Side-chain replacements in a minibinder against a RelE/ParE family toxin

The target was a type II toxin-antitoxin system RelE/ParE family toxin from Sphingobacteriaceae.

Target sequence: MKYSMAKTIVWSESAKIDLIAIKAFFDNRNKSSIYSTKLLKTIRNSARLIEKYPDAGIDTNIVGLQGLIAGNYILFFRHKENYILILTVWDSRRNPEQLESILRR

Starting binder sequence: MIRVTVDLRRERRRLGLPASATSVEVLVDLDGRIVSVEVRGLDPVEVDVEVEPEGDFYVITIILEVDGRAAVAQLIFIPTRDTEATITVVRAVR

A model of the two together, with the target as the first chain:
């Protein structure tokens, strides 16, 4: 392997809250943490793809913002100088009123 | 109306495009209707556009065909007053 872009993934506070909410939703719905544990691992592994393959993301019309589709979720993220910032974990089946405002913070 | 610029310079060698390949600019609406295409550094290109609404945003797929070679560029378009975008991630279909 000749070159590696080693950037650390950093989860914003909003993204951490999103993960907690996703886990809580499925734990309550399923009365078990088996599914939510697997789902969060899948989401975390998807984020590692961005670390390993910096071009894995899909461009957006917001400058410096990309998305990665992970099943029913989209990870919105920015490339910072020394790290990759995950801004939110978006559920494409849910429509919060202010996606734009979350992404511009 | 959305002006989408597909920047070919990063990926042209990997995509098998000419070294002169620079960009394809597509003016498109959210119904997927192409209003205009401007090509820089290539012979004429066949362009197709698919627009998929996804609730709060759209996934726009631009398909370029040059000499039997196909490339795909995707954009997540978030409805804002900013109606211009540049796509730098371009993938071969085959």
């Amino acid at each position: 392997m000749k070159y590696s872009m080693a950037k650390t993934i950093v989860w914003s506070e909003s993204a951490k809250i999103d993960l907690i909410a996703i886990k809580a939703f499925f734990d309550n719905r399923n009365k078990s943490s088996i599914y939510s544990t697997k789902l969060l691992k899948t989401i975390r592994n998807s984020a590692r793809l961005i670390e390993k393959y910096p071009d894995a993301g899909i461009d957006t019309n917001i400058v410096g913002l990309q998305g990665l589709i992970a099943g029913n979720y989209i990870l919105f993220f920015r490339h910072k100088e020394n790290y990759i910032l995950i801004l939110t974990v978006w559920d494409s089946r849910r429509n919060p009123e202010q996606l734009e405002s979350i992404l511009r913070r | 109306m959305i002006r989408v610029t597909v920047d070919l310079r990063r990926e042209r060698r990997r995509l098998g495009l000419p070294a002169s390949a620079t960009s394809v600019e597509v003016l498109v609406d959210l119904d997927g209707r192409i209003v205009s295409v401007e090509v820089r550094g290539l012979d004429p290109v066949e362009v197709d556009v698919e627009v998929e609404p996804e609730g709060d945003f759209y996934v726009i797929t631009i398909i370029l065909e040059v000499d039997g070679r196909a490339a795909v560029a995707q954009l997540i378009f978030i409805p804002t007053r900013d109606t211009e975008a540049t796509i730098t991630v371009v993938r071969a279909v085959r």

All structures and binding effects here were computed rather than measured, and experiments might show something different.

Introducing I78H into the starting design, the first baseline, was predicted to lower binding sharply. The binder's Ile78, in a loop, had rested against the target's Ile62 and Phe76 and formed a backbone hydrogen bond to Asn61. The mutant could not be placed reliably on the target, perhaps because a polar ring suited this nonpolar patch poorly.

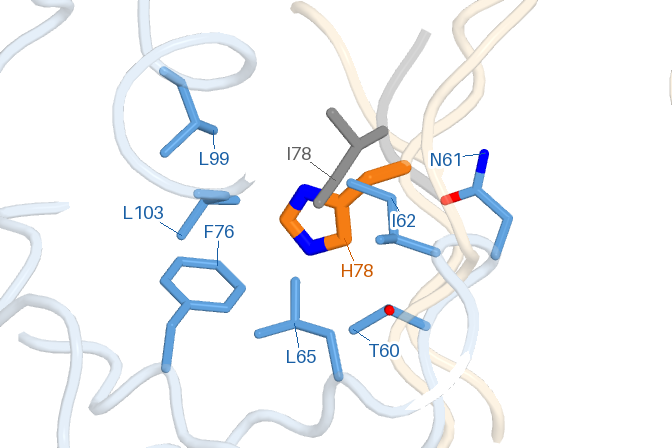
I78H near the target's Asn61, Ile62 and Phe76, with the old side chain gray, the new one orange and target residues blue. Only one of the repeated predictions is pictured each time, with dashes for its possible hydrogen bonds; the text counts only contacts that most of the models share.

The L75Q mutant showed much poorer predicted binding. Leu75, on the binder's sixth strand, had lain against the target's Asp59 and Thr60, and glutamine left no convincing binding mode. Although those neighbors are polar, leucine's branched shape may have fitted their carbon atoms particularly well.

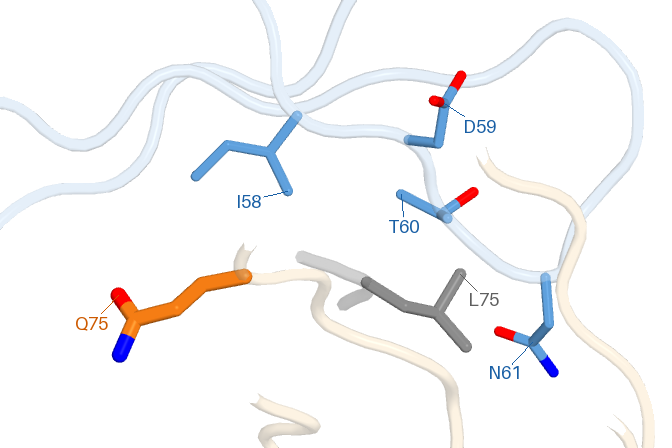
L75Q overlaid on the baseline pose, beside the target's Asp59 and Thr60.

Were T80Y adopted, the target was expected to be held far more weakly. The binder's loop residue Thr80 had touched Glu100 on a target helix. With tyrosine the docking became uncertain, which suggested little room for a large ring.

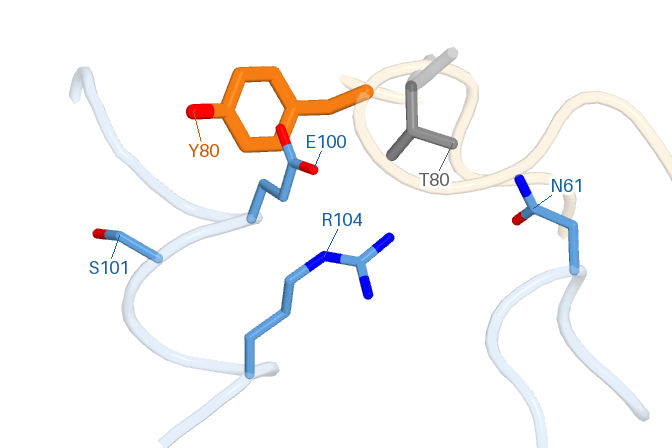
T80Y overlaid on the baseline pose, near the target's Glu100 and Arg104.

In the I78P mutant, the modelled interaction was greatly weakened, and no dependable complex emerged. Proline restricts the backbone and lacks an amide hydrogen, so it may have disturbed both the hydrogen bond to the target's Asn61 and the packing on Ile62 and Phe76.

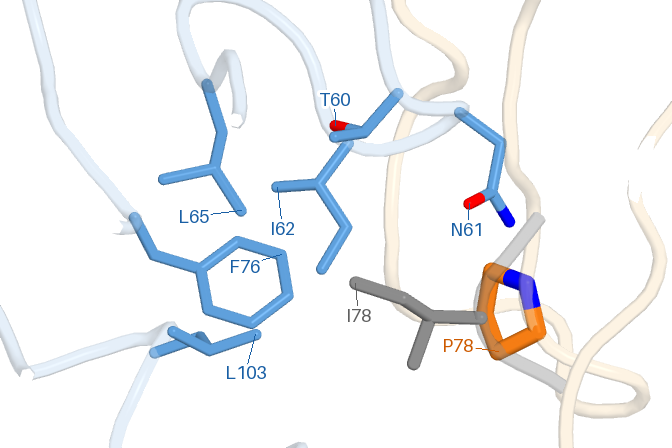
I78P overlaid on the baseline pose, near the target's Asn61, Ile62 and Phe76.

The predicted outcome of F57I was a large loss of binding. Phe57, on the binder's fifth strand, had met the target's Ile74 and Trp90, whereas the mutant found no clear placement. Isoleucine is also hydrophobic, so the ring's reach and flat face probably mattered.

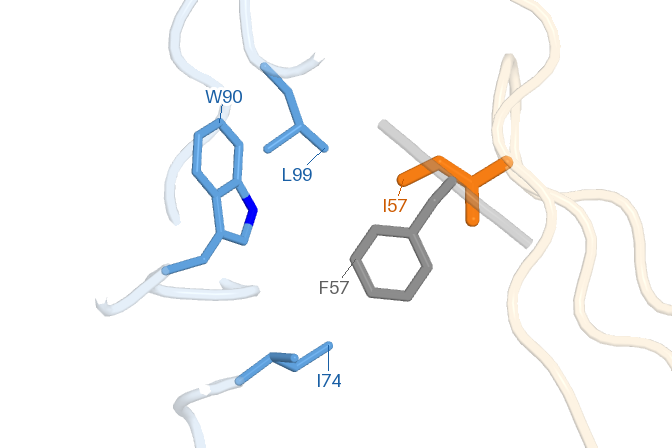
F57I overlaid on the baseline pose, with the target's Ile74, Trp90 and Leu99.

Introducing T80R was computed to lower binding severely. Arginine could in principle have paired with the target's Glu100, but no reliable pose appeared. Its bulk, like tyrosine's, may have been the obstacle, or the nearby target Arg104 may have repelled it.

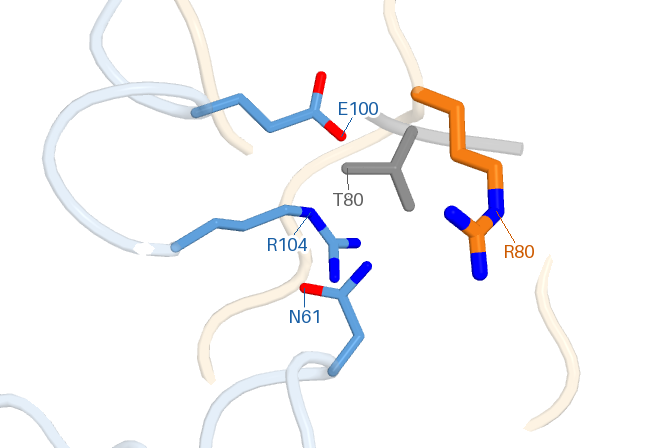
T80R overlaid on the baseline pose, near the target's Glu100 and Arg104.

The L75R mutant showed poorer predicted binding, though the drop was smaller than with glutamine. Its position on the target was again uncertain. A positive charge near the target's Asp59 apparently could not make up for leucine's packing.

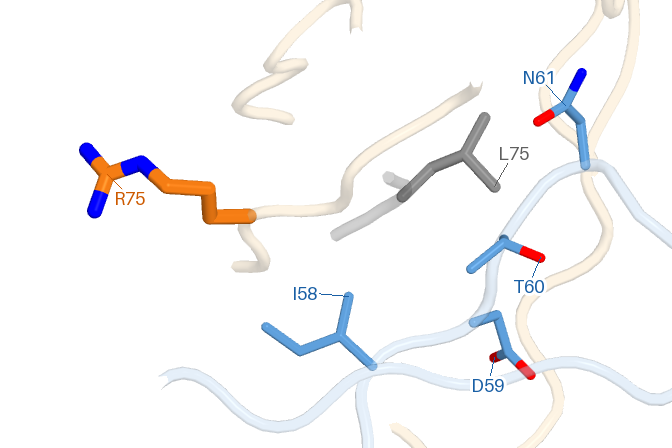
L75R overlaid on the baseline pose, beside the target's Asp59 and Thr60.

With L75M, the target was expected to be held much more weakly. Methionine kept the position nonpolar, yet gave no trustworthy arrangement against the target's Asp59 and Thr60. This pointed to leucine's shape as the requirement, beyond hydrophobicity alone.

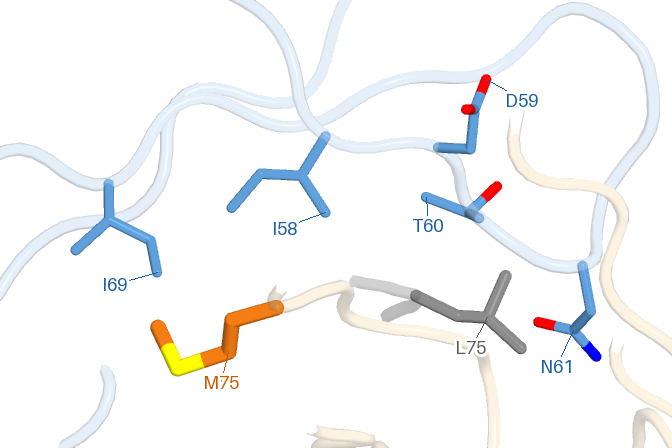
L75M overlaid on the baseline pose, near the target's Asp59, Thr60 and Ile69.

In the D56R mutant, the predicted interaction was greatly strengthened. The binder's loop residue Asp56 had leaned on the target's Trp90. Arg56 instead lay along Arg93 and Pro96 and made a backbone-to-backbone hydrogen bond with Ser92. The binder's Phe57 and Pro79 also reached the target's Pro96, and its Glu54 met Ile69, while its Ile76 gave up contact with Thr60 and a hydrogen bond to Asn61. A longer side chain with no negative charge seemingly let the loop settle against the target. This mutant became the baseline.

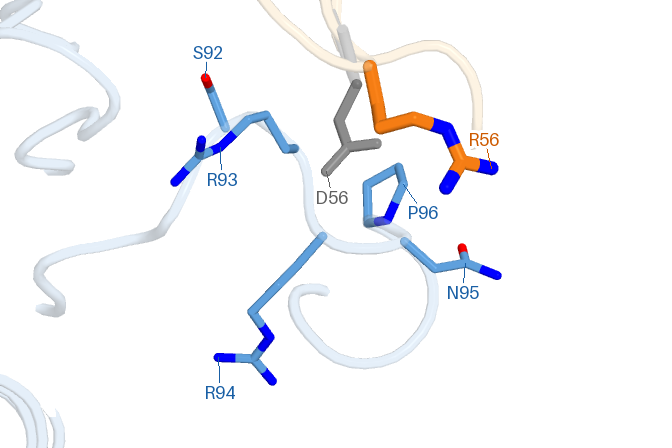
D56R beside the target's Ser92, Arg93 and Pro96, with the old binder laid onto the new pose.

The computed outcome of G55Y was a large loss of binding. The binder's Gly55 had only grazed the target's Ser92 and Arg93, and the mutant had no well-defined pose. Tyrosine may have crowded the loop or denied it a backbone conformation that glycine adopts easily.

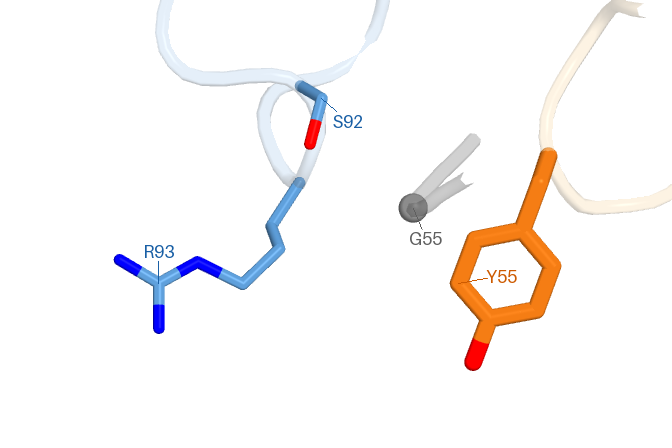
G55Y overlaid on the baseline pose, near the target's Ser92 and Arg93.

Introducing P79K was predicted to lower binding steeply. The binder's Pro79 had sat against the target's Pro96, and with lysine the complex could not be modelled with confidence. Proline's rigidity probably helped shape the loop that carried Ile78.

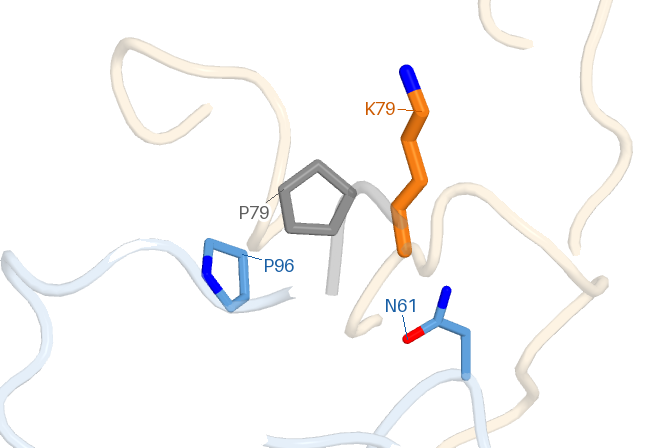
P79K overlaid on the baseline pose, with the target's Asn61 and Pro96.

The I76Y mutant showed poorer predicted binding. Ile76, on the binder's sixth strand, had packed against the target's Ile58, Gly67, Ile69 and Ile74 and paired its backbone with Asp59. Tyrosine kept all of this, reached Leu68 and hydrogen-bonded to the backbone of Ile69. However, the binder's Arg91 lost its hydrogen bonds to the target's Ala56 and Gly57, and its Glu11 came near the like-charged target Asp55. Fitting the larger ring may have cost more elsewhere than it gained locally.

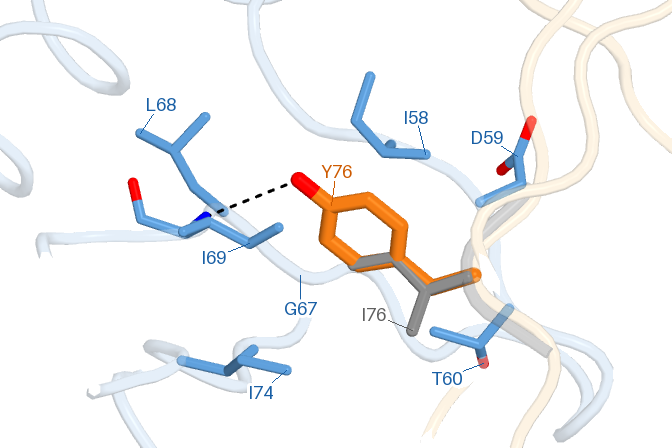
I76Y among the target's Ile58, Gly67, Leu68, Ile69 and Ile74.

Were I76V adopted, the target was expected to be held far more weakly. Valine kept the backbone bond to the target's Asp59 but packed only against Ile58. The binder's Thr80, Arg81 and Asp82 also lost contacts, with the target's Glu97, Ile62 and Asn61 respectively. Valine seemed too short for a site where tyrosine had seemed too large.

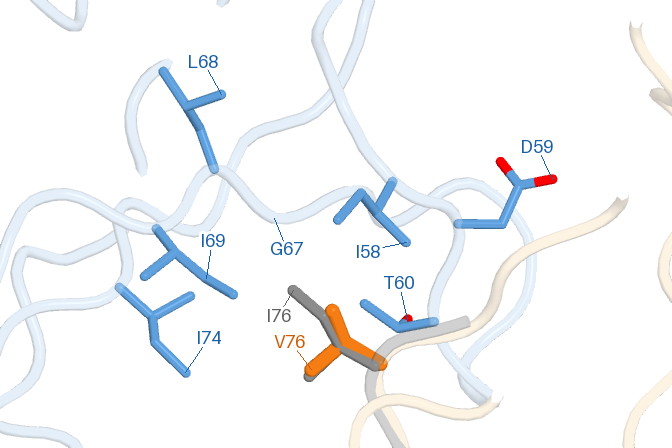
I76V near the target's Ile58, Asp59, Gly67 and Ile74.

In the Q74L mutant, the modelled interaction was much weakened and the pose became unreliable. Gln74, on the binder's sixth strand, had merely brushed the target's Ile58 and Asp59, so its contacts did not explain the result.

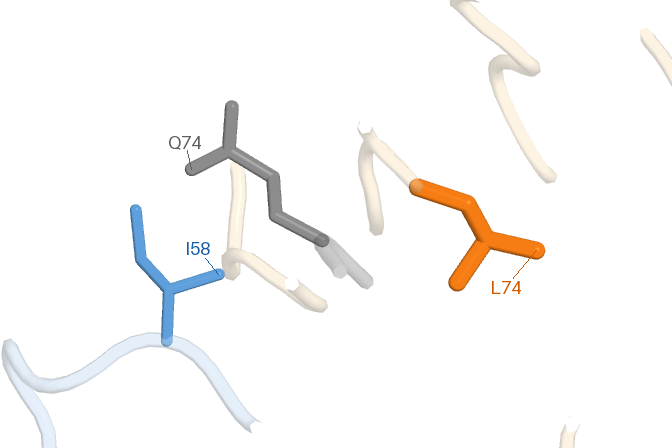
Q74L beside the target's Ile58.

The predicted outcome of P79I was a large loss of binding. Isoleucine kept no steady contact with the target, and the binder shifted. The binder's Glu54 left the target's Ile69, and its Arg56 left Ser92 and Arg93. New contacts, including a salt bridge from the binder's Arg14 to the target's Asp59, did not compensate. As with lysine, losing proline's constraint was a likely cause.

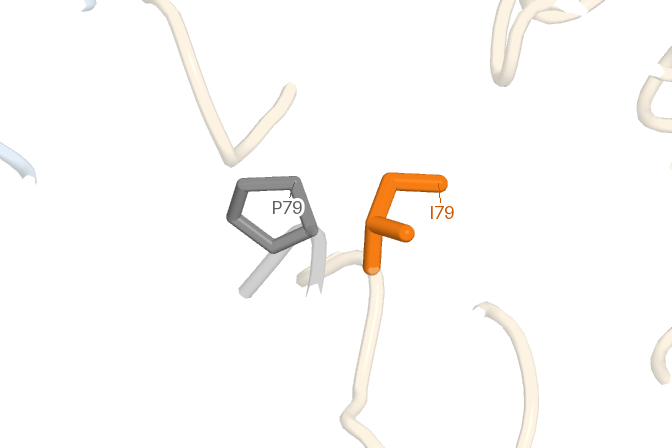
P79I with the old binder laid onto the new pose and no target residue close enough to draw.

Introducing E54F was predicted to raise binding. Glu54, on the binder's fourth strand, had touched only the target's Ile69, while phenylalanine also reached Asn72, Ile74 and Ser92. The binder's Ile78 gained contact with the target's Phe76, although its Glu11 moved close to Asp55. An uncharged, nonpolar side chain presumably suited Ile69 better than a carboxylate had. This replacement was carried into the baseline alongside D56R.

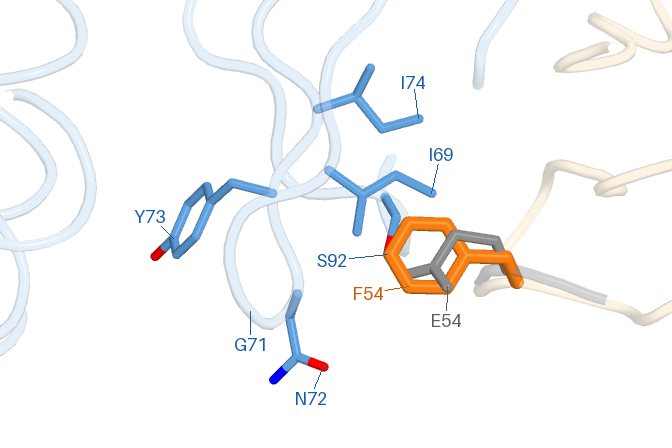
E54F with the target's Ile69, Asn72, Ile74 and Ser92.

The I78V mutant showed essentially unchanged predicted binding, and the baseline kept isoleucine. Valine lost touch with the target's Thr60 and Phe76 but retained Ile62 and the backbone bond to Asn61. Unlike histidine or proline, a smaller branched aliphatic residue appeared to preserve what mattered.

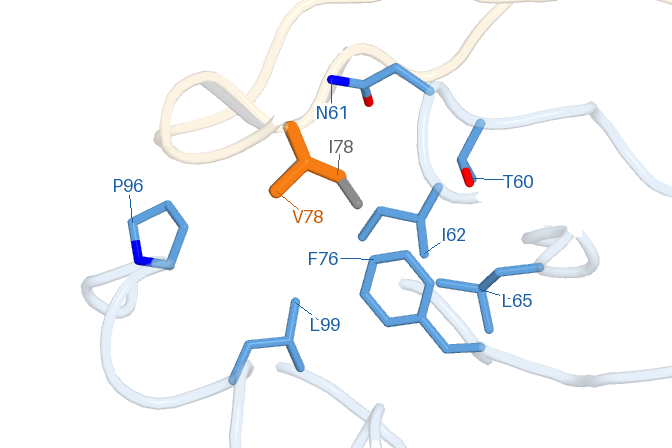
I78V near the target's Thr60, Asn61, Ile62 and Phe76.

With F54V, the target was expected to be held about equally tightly, so phenylalanine stayed. Valine contacted only the target's Ile69. The earlier gain therefore probably came from exchanging glutamate for a nonpolar residue, more than from the ring's additional contacts.

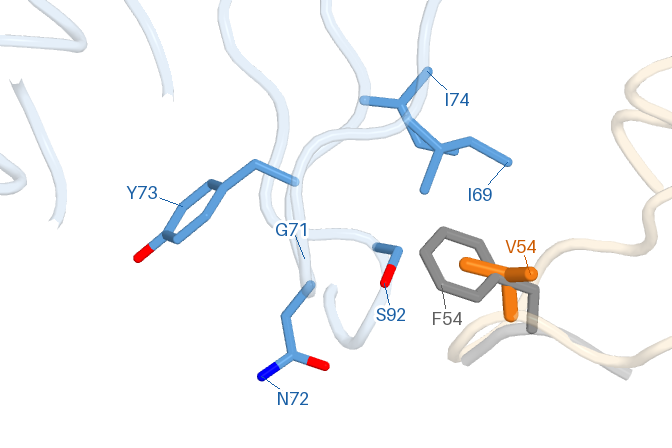
F54V with the target's Ile69, Asn72, Ile74 and Ser92.

In the R56Q mutant, the predicted interaction was preserved, and the baseline retained arginine. Glutamine kept the backbone bond to the target's Ser92 and the packing on Arg93 and Pro96, and also touched Arg94. A positive charge thus seemed unnecessary here.

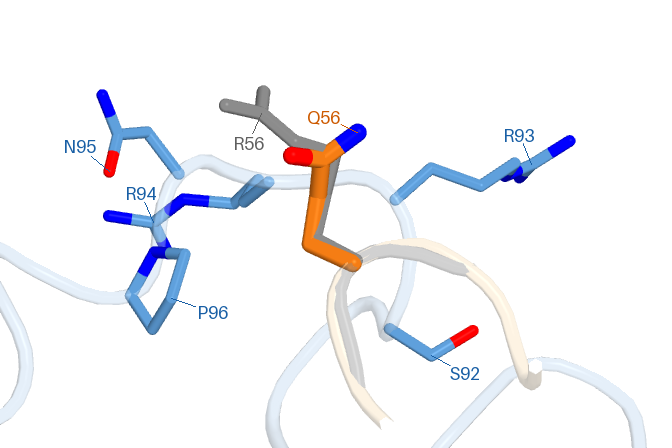
R56Q along the target's Ser92, Arg93, Arg94 and Pro96.

The best design overall carried E54F and D56R. Its interface was modelled with confidence, and its predicted binding was far better than that of the starting design.

Final binder sequence: MIRVTVDLRRERRRLGLPASATSVEVLVDLDGRIVSVEVRGLDPVEVDVEVEPFGRFYVITIILEVDGRAAVAQLIFIPTRDTEATITVVRAVR

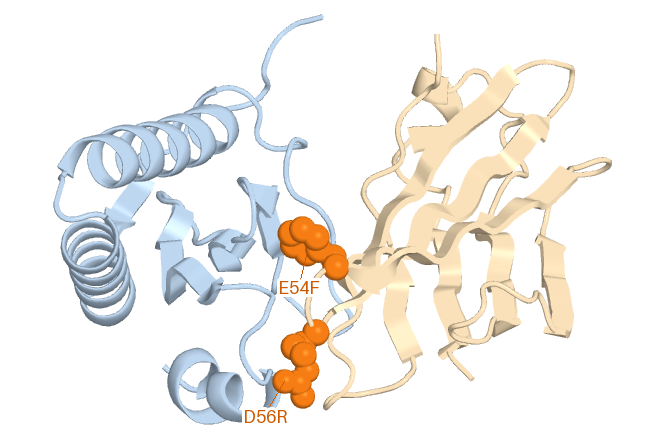
The final complex, with the target pale blue, the binder pale orange and the side chains that differ from the start as orange spheres.

Taken together, the predictions favored a binder that hydrogen-bonded along the target's Asp59 to Asn61 loop and covered the nonpolar surface beside it. They favored leucine at binder position 75 against Asp59 and Thr60, isoleucine at 76 against Ile58, Gly67 and Ile74, and isoleucine or valine at 78 against Ile62. The binder's Phe57 supplied an aromatic ring for the target's Ile74, Phe76 and Trp90. Position 54 did best with a nonpolar residue on the target's Ile69, and position 56 with arginine or glutamine along its Ser92 to Pro96 segment.

The predictions disfavored acidic residues at binder positions 54 and 56, bulky ones at 55 and 80, histidine or proline at 78, and the replacements tried for Phe57, Gln74, Leu75, Ile76 and Pro79. Side chains that fitted and preserved the binder's loop shapes appeared to matter more than added contacts or opposite charges.